# Substitutions in a minibinder against a Cytophagales 4-fold beta flower domain-containing protein

A loop glutamate, met by a histidine and a pair of arginines from the starting binder, marks this site on a 4-fold beta flower domain-containing protein from Cytophagales. The binder is a helical miniprotein of 68 residues. The structures and outcomes described here are all computed, and none is measured.

Target sequence: MNRIVFTLLMLLGVGYFATTQAQSEKEKTIFDKNGEARGYLAEDNNIYLFTGEAVAYLTNSRQTNFKNVFGMNGDHLGWYTDGIFFNHQQKVVGFFEDAPNVTAQASLLIPDKYPKQPVFRRMAKPAPLKILTKPFGIFKWSSLEAFLRSGMR

Starting binder: MSLAEREEELVRALLAVRDAHADARRRYAESDSEEGQRIWEIERPEIREVRDRLRRELREVLRARAAQ

Structure prediction before any mutation:
Amino acid sequence: MNRIVFTLLMLLGVGYFATTQAQSEKEKTIFDKNGEARGYLAEDNNIYLFTGEAVAYLTNSRQTNFKNVFGMNGDHLGWYTDGIFFNHQQKVVGFFEDAPNVTAQASLLIPDKYPKQPVFRRMAKPAPLKILTKPFGIFKWSSLEAFLRSGMR
Amino acid sequence: MSLAEREEELVRALLAVRDAHADARRRYAESDSEEGQRIWEIERPEIREVRDRLRRELREVLRARAAQ
């Protein structure tokens, strides 16, 4: 292999690596009450499992500063605000590591991400008329795995 | 340095960074607006960047050990 071809291949490889790392660092890992990473929020507002399957997505609400969490099956799963995910019982199911009001600690390791699979959202069912009453004080927890599974197609 | 020793070094560093992040979060909750803005906009992003780098390094060491 001549030096010109080798140099071009090395330059292409460096560019690809840097771009991939920057995109991965913009995605926010969602941790459960035990600090285990169960999924992540991507820039497309979809929540993915580390297998690459999209299971949920966020939508804005005109009436609140909370976001709605819908499953890919169209079910309303709960709410998001301030780095924290809540179910319909207003229990915390998950958090971003940077969430300001969570004392749970994230795991030291985050799984590798498999390539994202194609996303297919079913039509969203109406959101509940009752909305999240933003809780203060000590959080009550529920399973992130069960929350995400309930939104799978 | 051996891969095992490097792994131990990275785990200790990550635990220290996690403690720094928890301390910054606590101080943010107790802060006034000026101190809180500095912690949120300057200190926490710096801690996050170090954490993300150390996680990548630890992953690489764990892969190398699995290949032995």

The glutamate, E97, begins a stretch containing acidic D98 and D112 and nonpolar P100, L108, L109 and I110. Residues numbered above 68 belong to the target; lower numbers denote the binder unless labelled otherwise. Each step modifies the parent sequence, meaning the best design so far, and is compared with it.

Step 1. R44N, R55V and R56S together rank lower. In the parent sequence, these second-helix arginines form salt bridges with D98, E97 and target E25, respectively. The neutral replacements cannot pair charges, which may explain why the model finds no reliable placement, but their individual effects are unresolved.

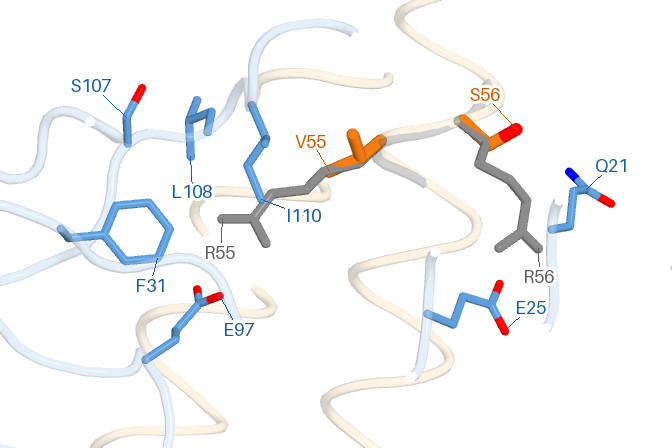
R55V and R56S overlaid on the parent pose, with old side chains gray, new ones orange and target residues, including E25, E97 and L108, blue. The close-ups each come from a single predicted structure, whose polar contacts are dashed; only those that persist from model to model count as bonds in the text.

Step 2. L62R leaves predicted binding about the same. Late in the second helix, arginine rests against L109 as leucine does, probably through the hydrocarbon part of its side chain. The substitution is not carried forward.

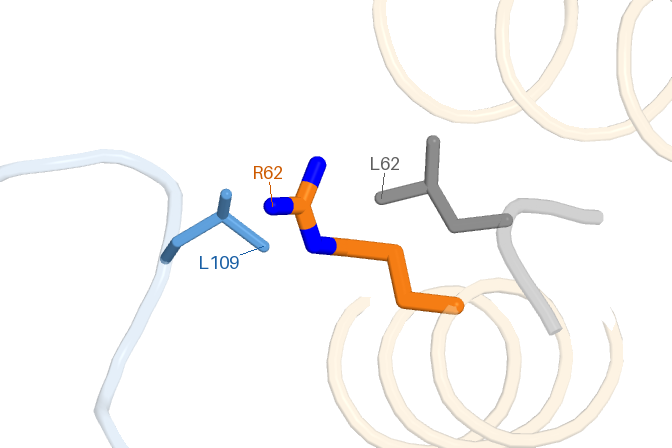
L62R beside target L109.

Step 3. With R25M and R55Q, predicted binding is weaker. R25, in the first helix, lies against P100 and hydrogen-bonds to the V102 backbone. Methionine cannot donate that bond, and glutamine cannot replace the salt bridge from R55 to E97. Either loss could matter; the variant's placement is uncertain.

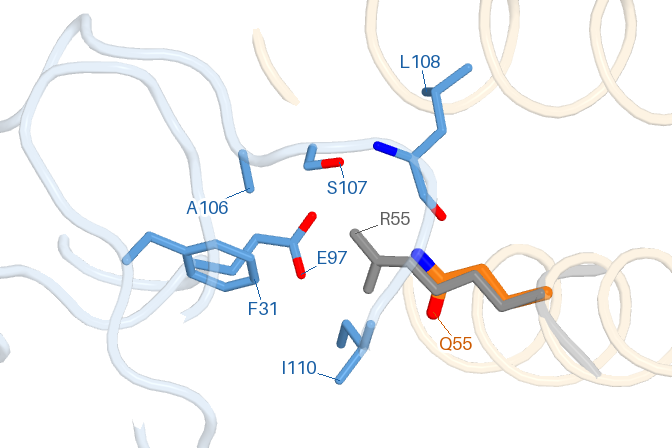
R55Q on the parent pose, near target E97, S107 and L108.

Step 4. V11F with R55V is less likely to bind, by the model, and yields no dependable complex. V11 only grazes L108, whereas R55 pairs with E97 and hydrogen-bonds to the S107 and L108 backbone. Valine can do neither, although the bulky phenylalanine may also contribute.

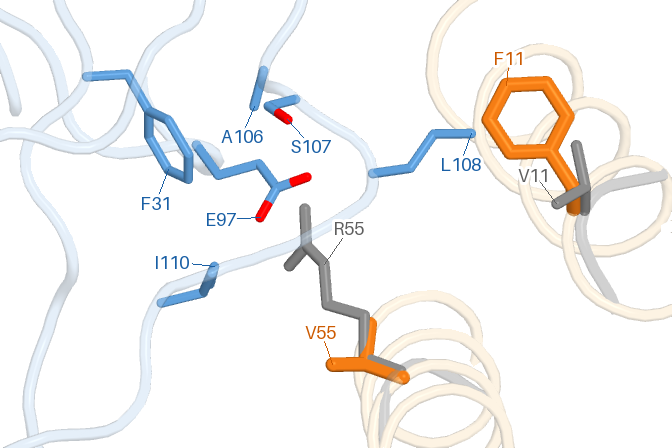
R55V and V11F on the parent pose, near target E97, L108 and I110.

Step 5. The first-helix pair L14A and R18E ranks lower. L14 originally brushes L108, and R18 leans on Q105. Glutamate near acidic E97 may be unfavorable, as may the smaller alanine, but the variant is not placed well enough to tell.

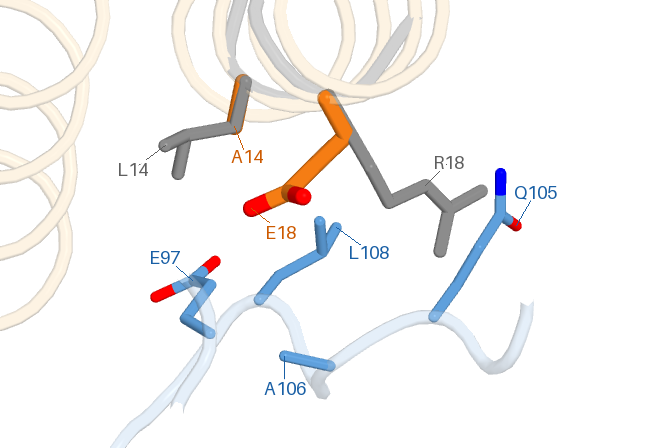
R18E and L14A on the parent pose, near target E97, Q105 and L108.

Step 6. R25N and L58V give weaker predicted binding. Both shorten contacting side chains: R25 reaches P100 and V102, while L58 sits against L109. Lost reach is a plausible cause, though no trustworthy arrangement of the complex emerges.

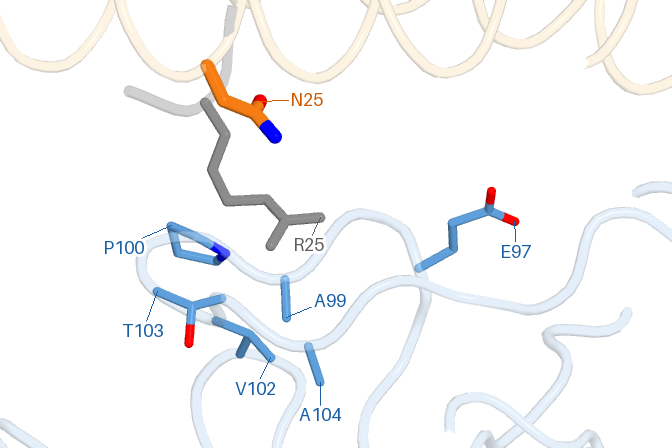
R25N near target E97, P100 and V102.

Step 7. R18Q, R25K and R44L rank far higher, and the variant becomes the parent sequence. Q18 hydrogen-bonds to the A106 backbone and touches L108, where arginine lay against Q105. K25 bonds to the backbone of E97 and A99 instead of V102; its compact ammonium group may suit the loop's carbonyls. L44 gives up arginine's interactions with D98 and has no consistent partner, while R48 adds contacts with D98 and Y28 leaves P100. No single substitution can be credited here.

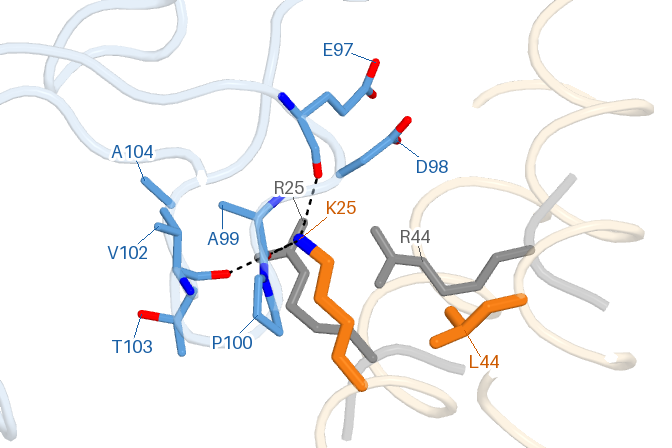
R25K and R44L with target E97, D98, A99 and P100.

Step 8. H21S with W40K is more likely to bind, by the model, and both are carried forward. Serine largely withdraws from E97, which histidine contacted. K40, in the second helix, retains tryptophan's contact with P100 and adds a salt bridge to D82. The binder shifts, bringing Y28 against P100 and L44 against D98 and P100. Both the charge pair and the fuller enclosure of the proline may help.

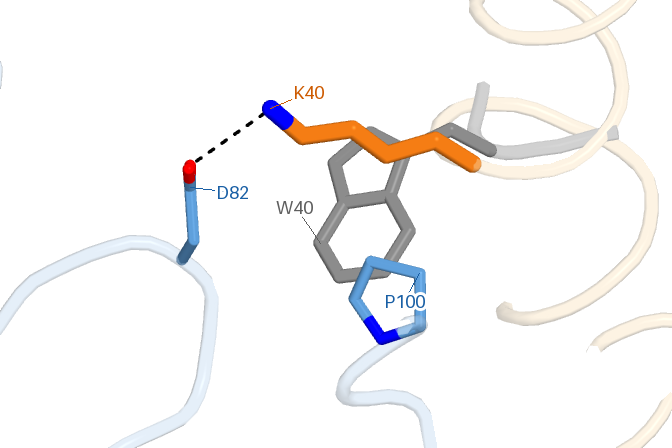
W40K with target D82 and P100, the earlier binder overlaid on the new pose.

Step 9. Q18R, K40W and L44R, all reversions, make predicted binding much weaker. R18 preserves glutamine's hydrogen bond to Q105, but W40 loses the D82 salt bridge. R44 trades P100 contact for a salt bridge with D98, close to the like charge of target K28. In the shifted complex, R48 also stops leaning on D98 and target K28. Several of these changes could contribute.

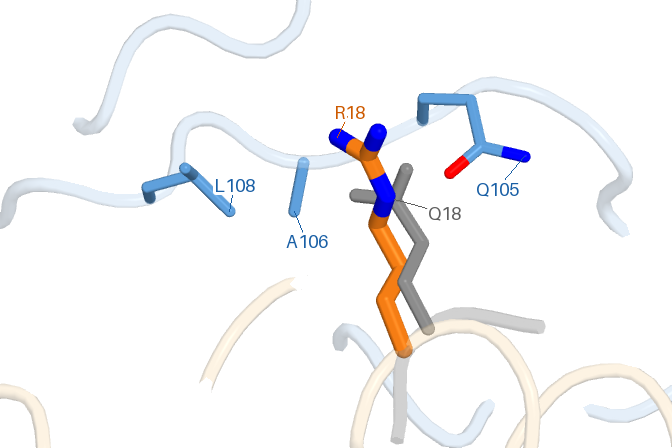
Q18R with target Q105, A106 and L108.

Step 10. L44R alone ranks far lower, and the model cannot settle on a placement. Leucine is thus preferred in this parent sequence, despite the nearby acid D98. Its nonpolar fit against D98 and P100 may be worth more than another positive charge near R48 and target K28.

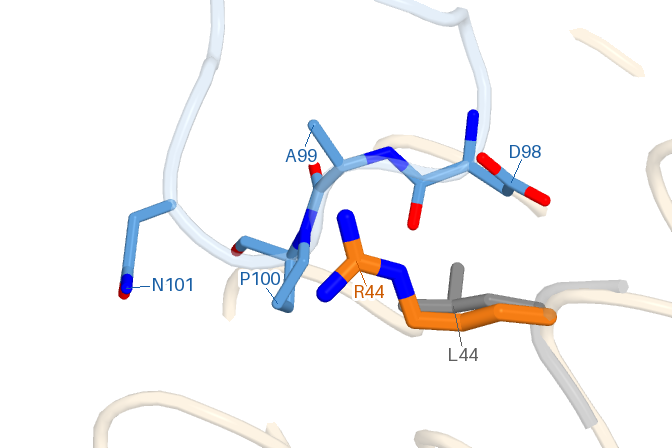
L44R on the parent pose, near target D98 and P100.

Step 11. Predicted binding is weaker with K40F, L44R and P45K. F40 keeps contact with P100 but cannot pair with D82. R44 hydrogen-bonds to the D98 backbone and leaves P100, while K45 has no lasting contact where proline skimmed D98. The binder shifts as well. The contacts do not explain why the setback is smaller than for L44R alone.

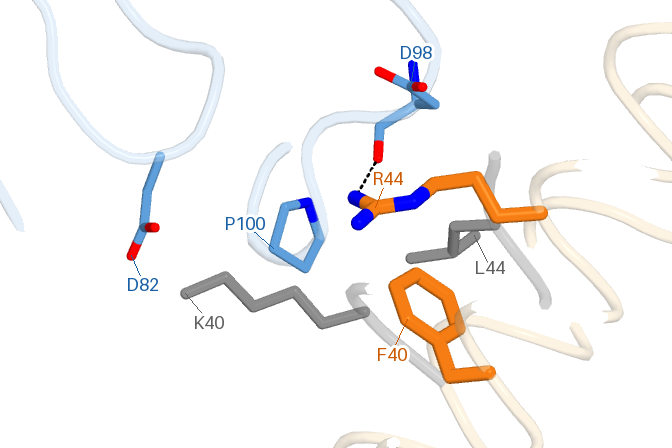
L44R and K40F with target D82, D98 and P100.

Step 12. R55K is much less likely to bind, by the model. Lysine keeps the E97 salt bridge but loses the hydrogen bonds to the S107 and L108 backbone and the packing against L108 and I110, and the binder moves. Charge alone appears insufficient: arginine's broad, flat guanidinium group can serve several partners at once.

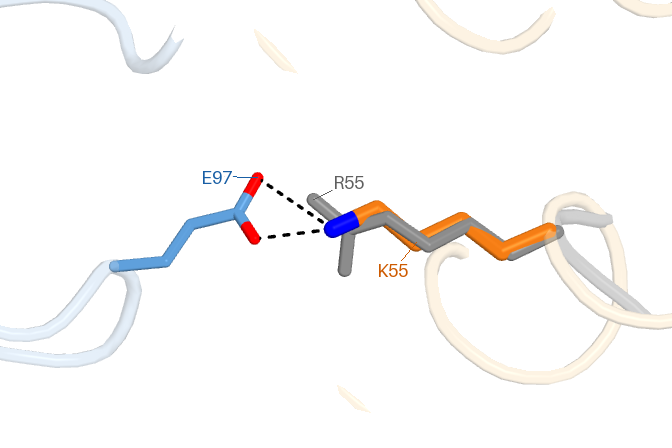
R55K with target E97, the earlier binder overlaid on the new pose.

Step 13. R51A makes predicted binding much stronger and enters the parent sequence. This second-helix position loses its salt bridge with E97, which alanine scarcely reaches, while Q18 gains a hydrogen bond to that glutamate. Removing a long cation between R48 and R55 may relieve crowding or repulsion and give Q18 access.

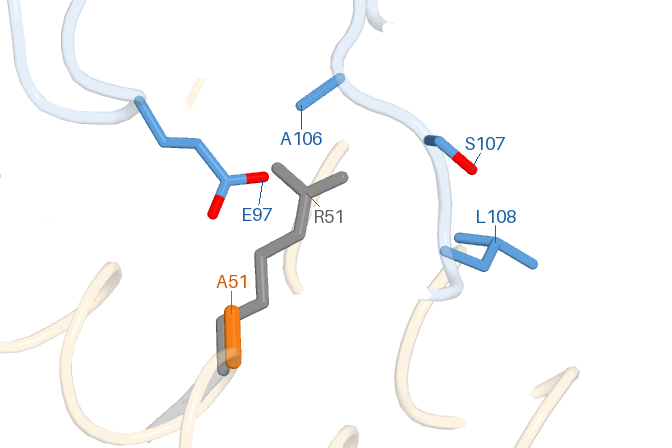
R51A with target E97, A106, S107 and L108.

Step 14. L15F ranks far lower. Both side chains reach L108 from the first helix, but the variant loses the bond between Q18 and E97. The larger, rigid ring may disturb the neighboring polar contacts.

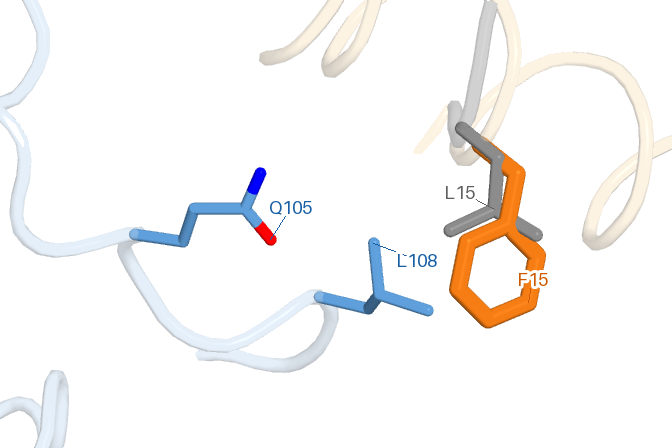
L15F with target Q105 and L108.

Step 15. A51M, D52E and L62K together are less likely to bind, by the model. M51 lies against E97 more fully than alanine, E52 exchanges an unfavorable proximity to E97 for hydrogen bonds with target T29, and K62 still meets L109. Despite these contacts, the binder shifts and Q18 loses its bond to E97. This fits a need for space at position 51, without isolating it.

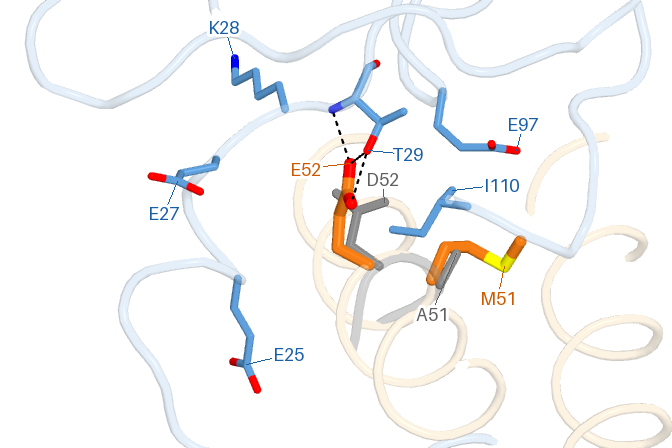
D52E and A51M with target T29 and E97, the earlier binder overlaid on the new pose.

Step 16. L44R, now in a parent sequence carrying A51, gives much weaker predicted binding and no reliable complex. Removing R51 has therefore not made arginine acceptable here, which supports a role for leucine's packing against D98 and P100.

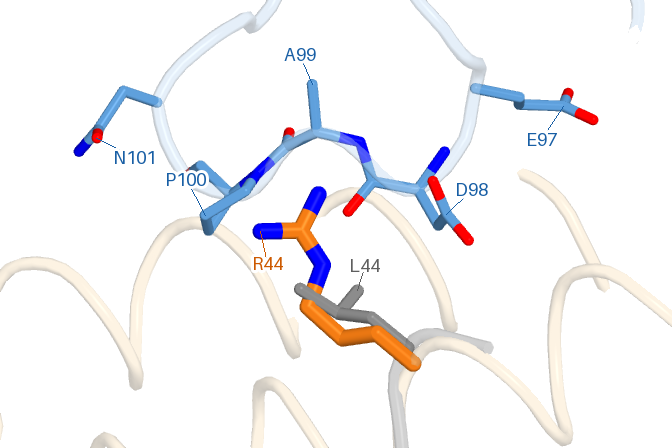
L44R on the parent pose, near target E97, D98 and P100.

Step 17. L15V, R48E and R59K rank far lower, with the binder's position unresolved. Valine has less reach toward L108, glutamate turns the D98 salt bridge into potential repulsion, and lysine shortens a partner of D112. Any benefit from removing the positive charge beside target K28 is apparently outweighed.

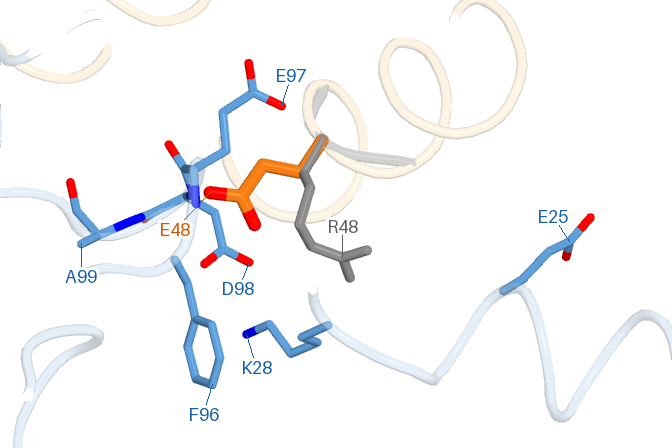
R48E on the parent pose, near target K28, E97 and D98.

Step 18. With Y28K and R59V, the design is much less likely to bind, by the model. The first removes an aromatic ring from P100, and the second removes a salt bridge with D112. Lacking a dependable structure or separate variants, the cost cannot be divided between them.

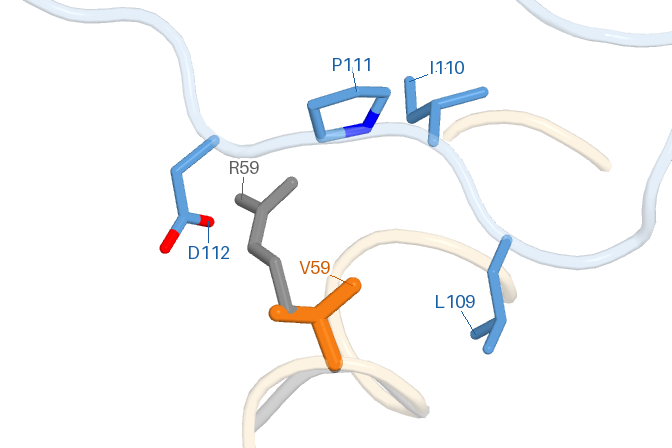
R59V on the parent pose, near target L109, I110 and D112.

The best design is that of step 13, carrying R18Q, H21S, R25K, W40K, R44L and R51A. It ranks far higher than the starting binder, and its interface is predicted with confidence.

Final binder: MSLAEREEELVRALLAVQDASADAKRRYAESDSEEGQRIKEIELPEIREVADRLRRELREVLRARAAQ

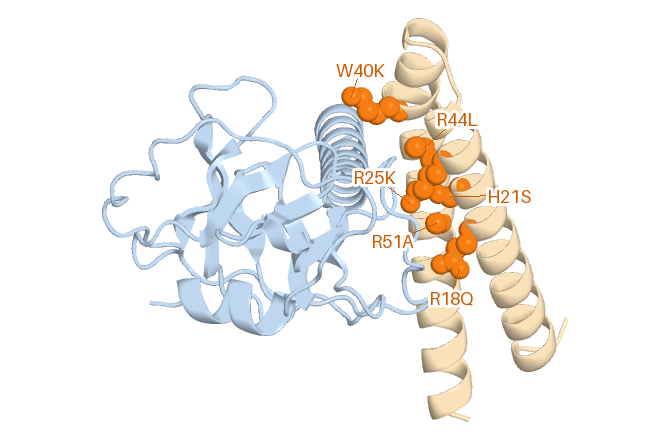
The final complex, with the target pale blue, the binder pale orange and side chains that differ from the start as orange spheres.

The predictions favor a binder that combines backbone hydrogen bonds with nonpolar packing along the target loop. Single substitutions give the clearest guidance: arginine at 55 to engage E97 and the S107 and L108 backbone, small alanine at 51, leucine at 44 against D98 and P100, and leucine at 15 against L108.

Grouped substitutions and modelled contacts support, less directly, hydrogen-bond donors Q18 and K25, aromatic Y28 on P100, and positive side chains at 40, 48 and 59 facing D82, D98 and D112. L58 and L62 cover L109, with arginine tolerated at 62. The predictions disfavor lysine at 55, phenylalanine at 15 and arginine at 44 or 51: even on this acidic site, an available salt bridge can be worth less than a side chain that fits.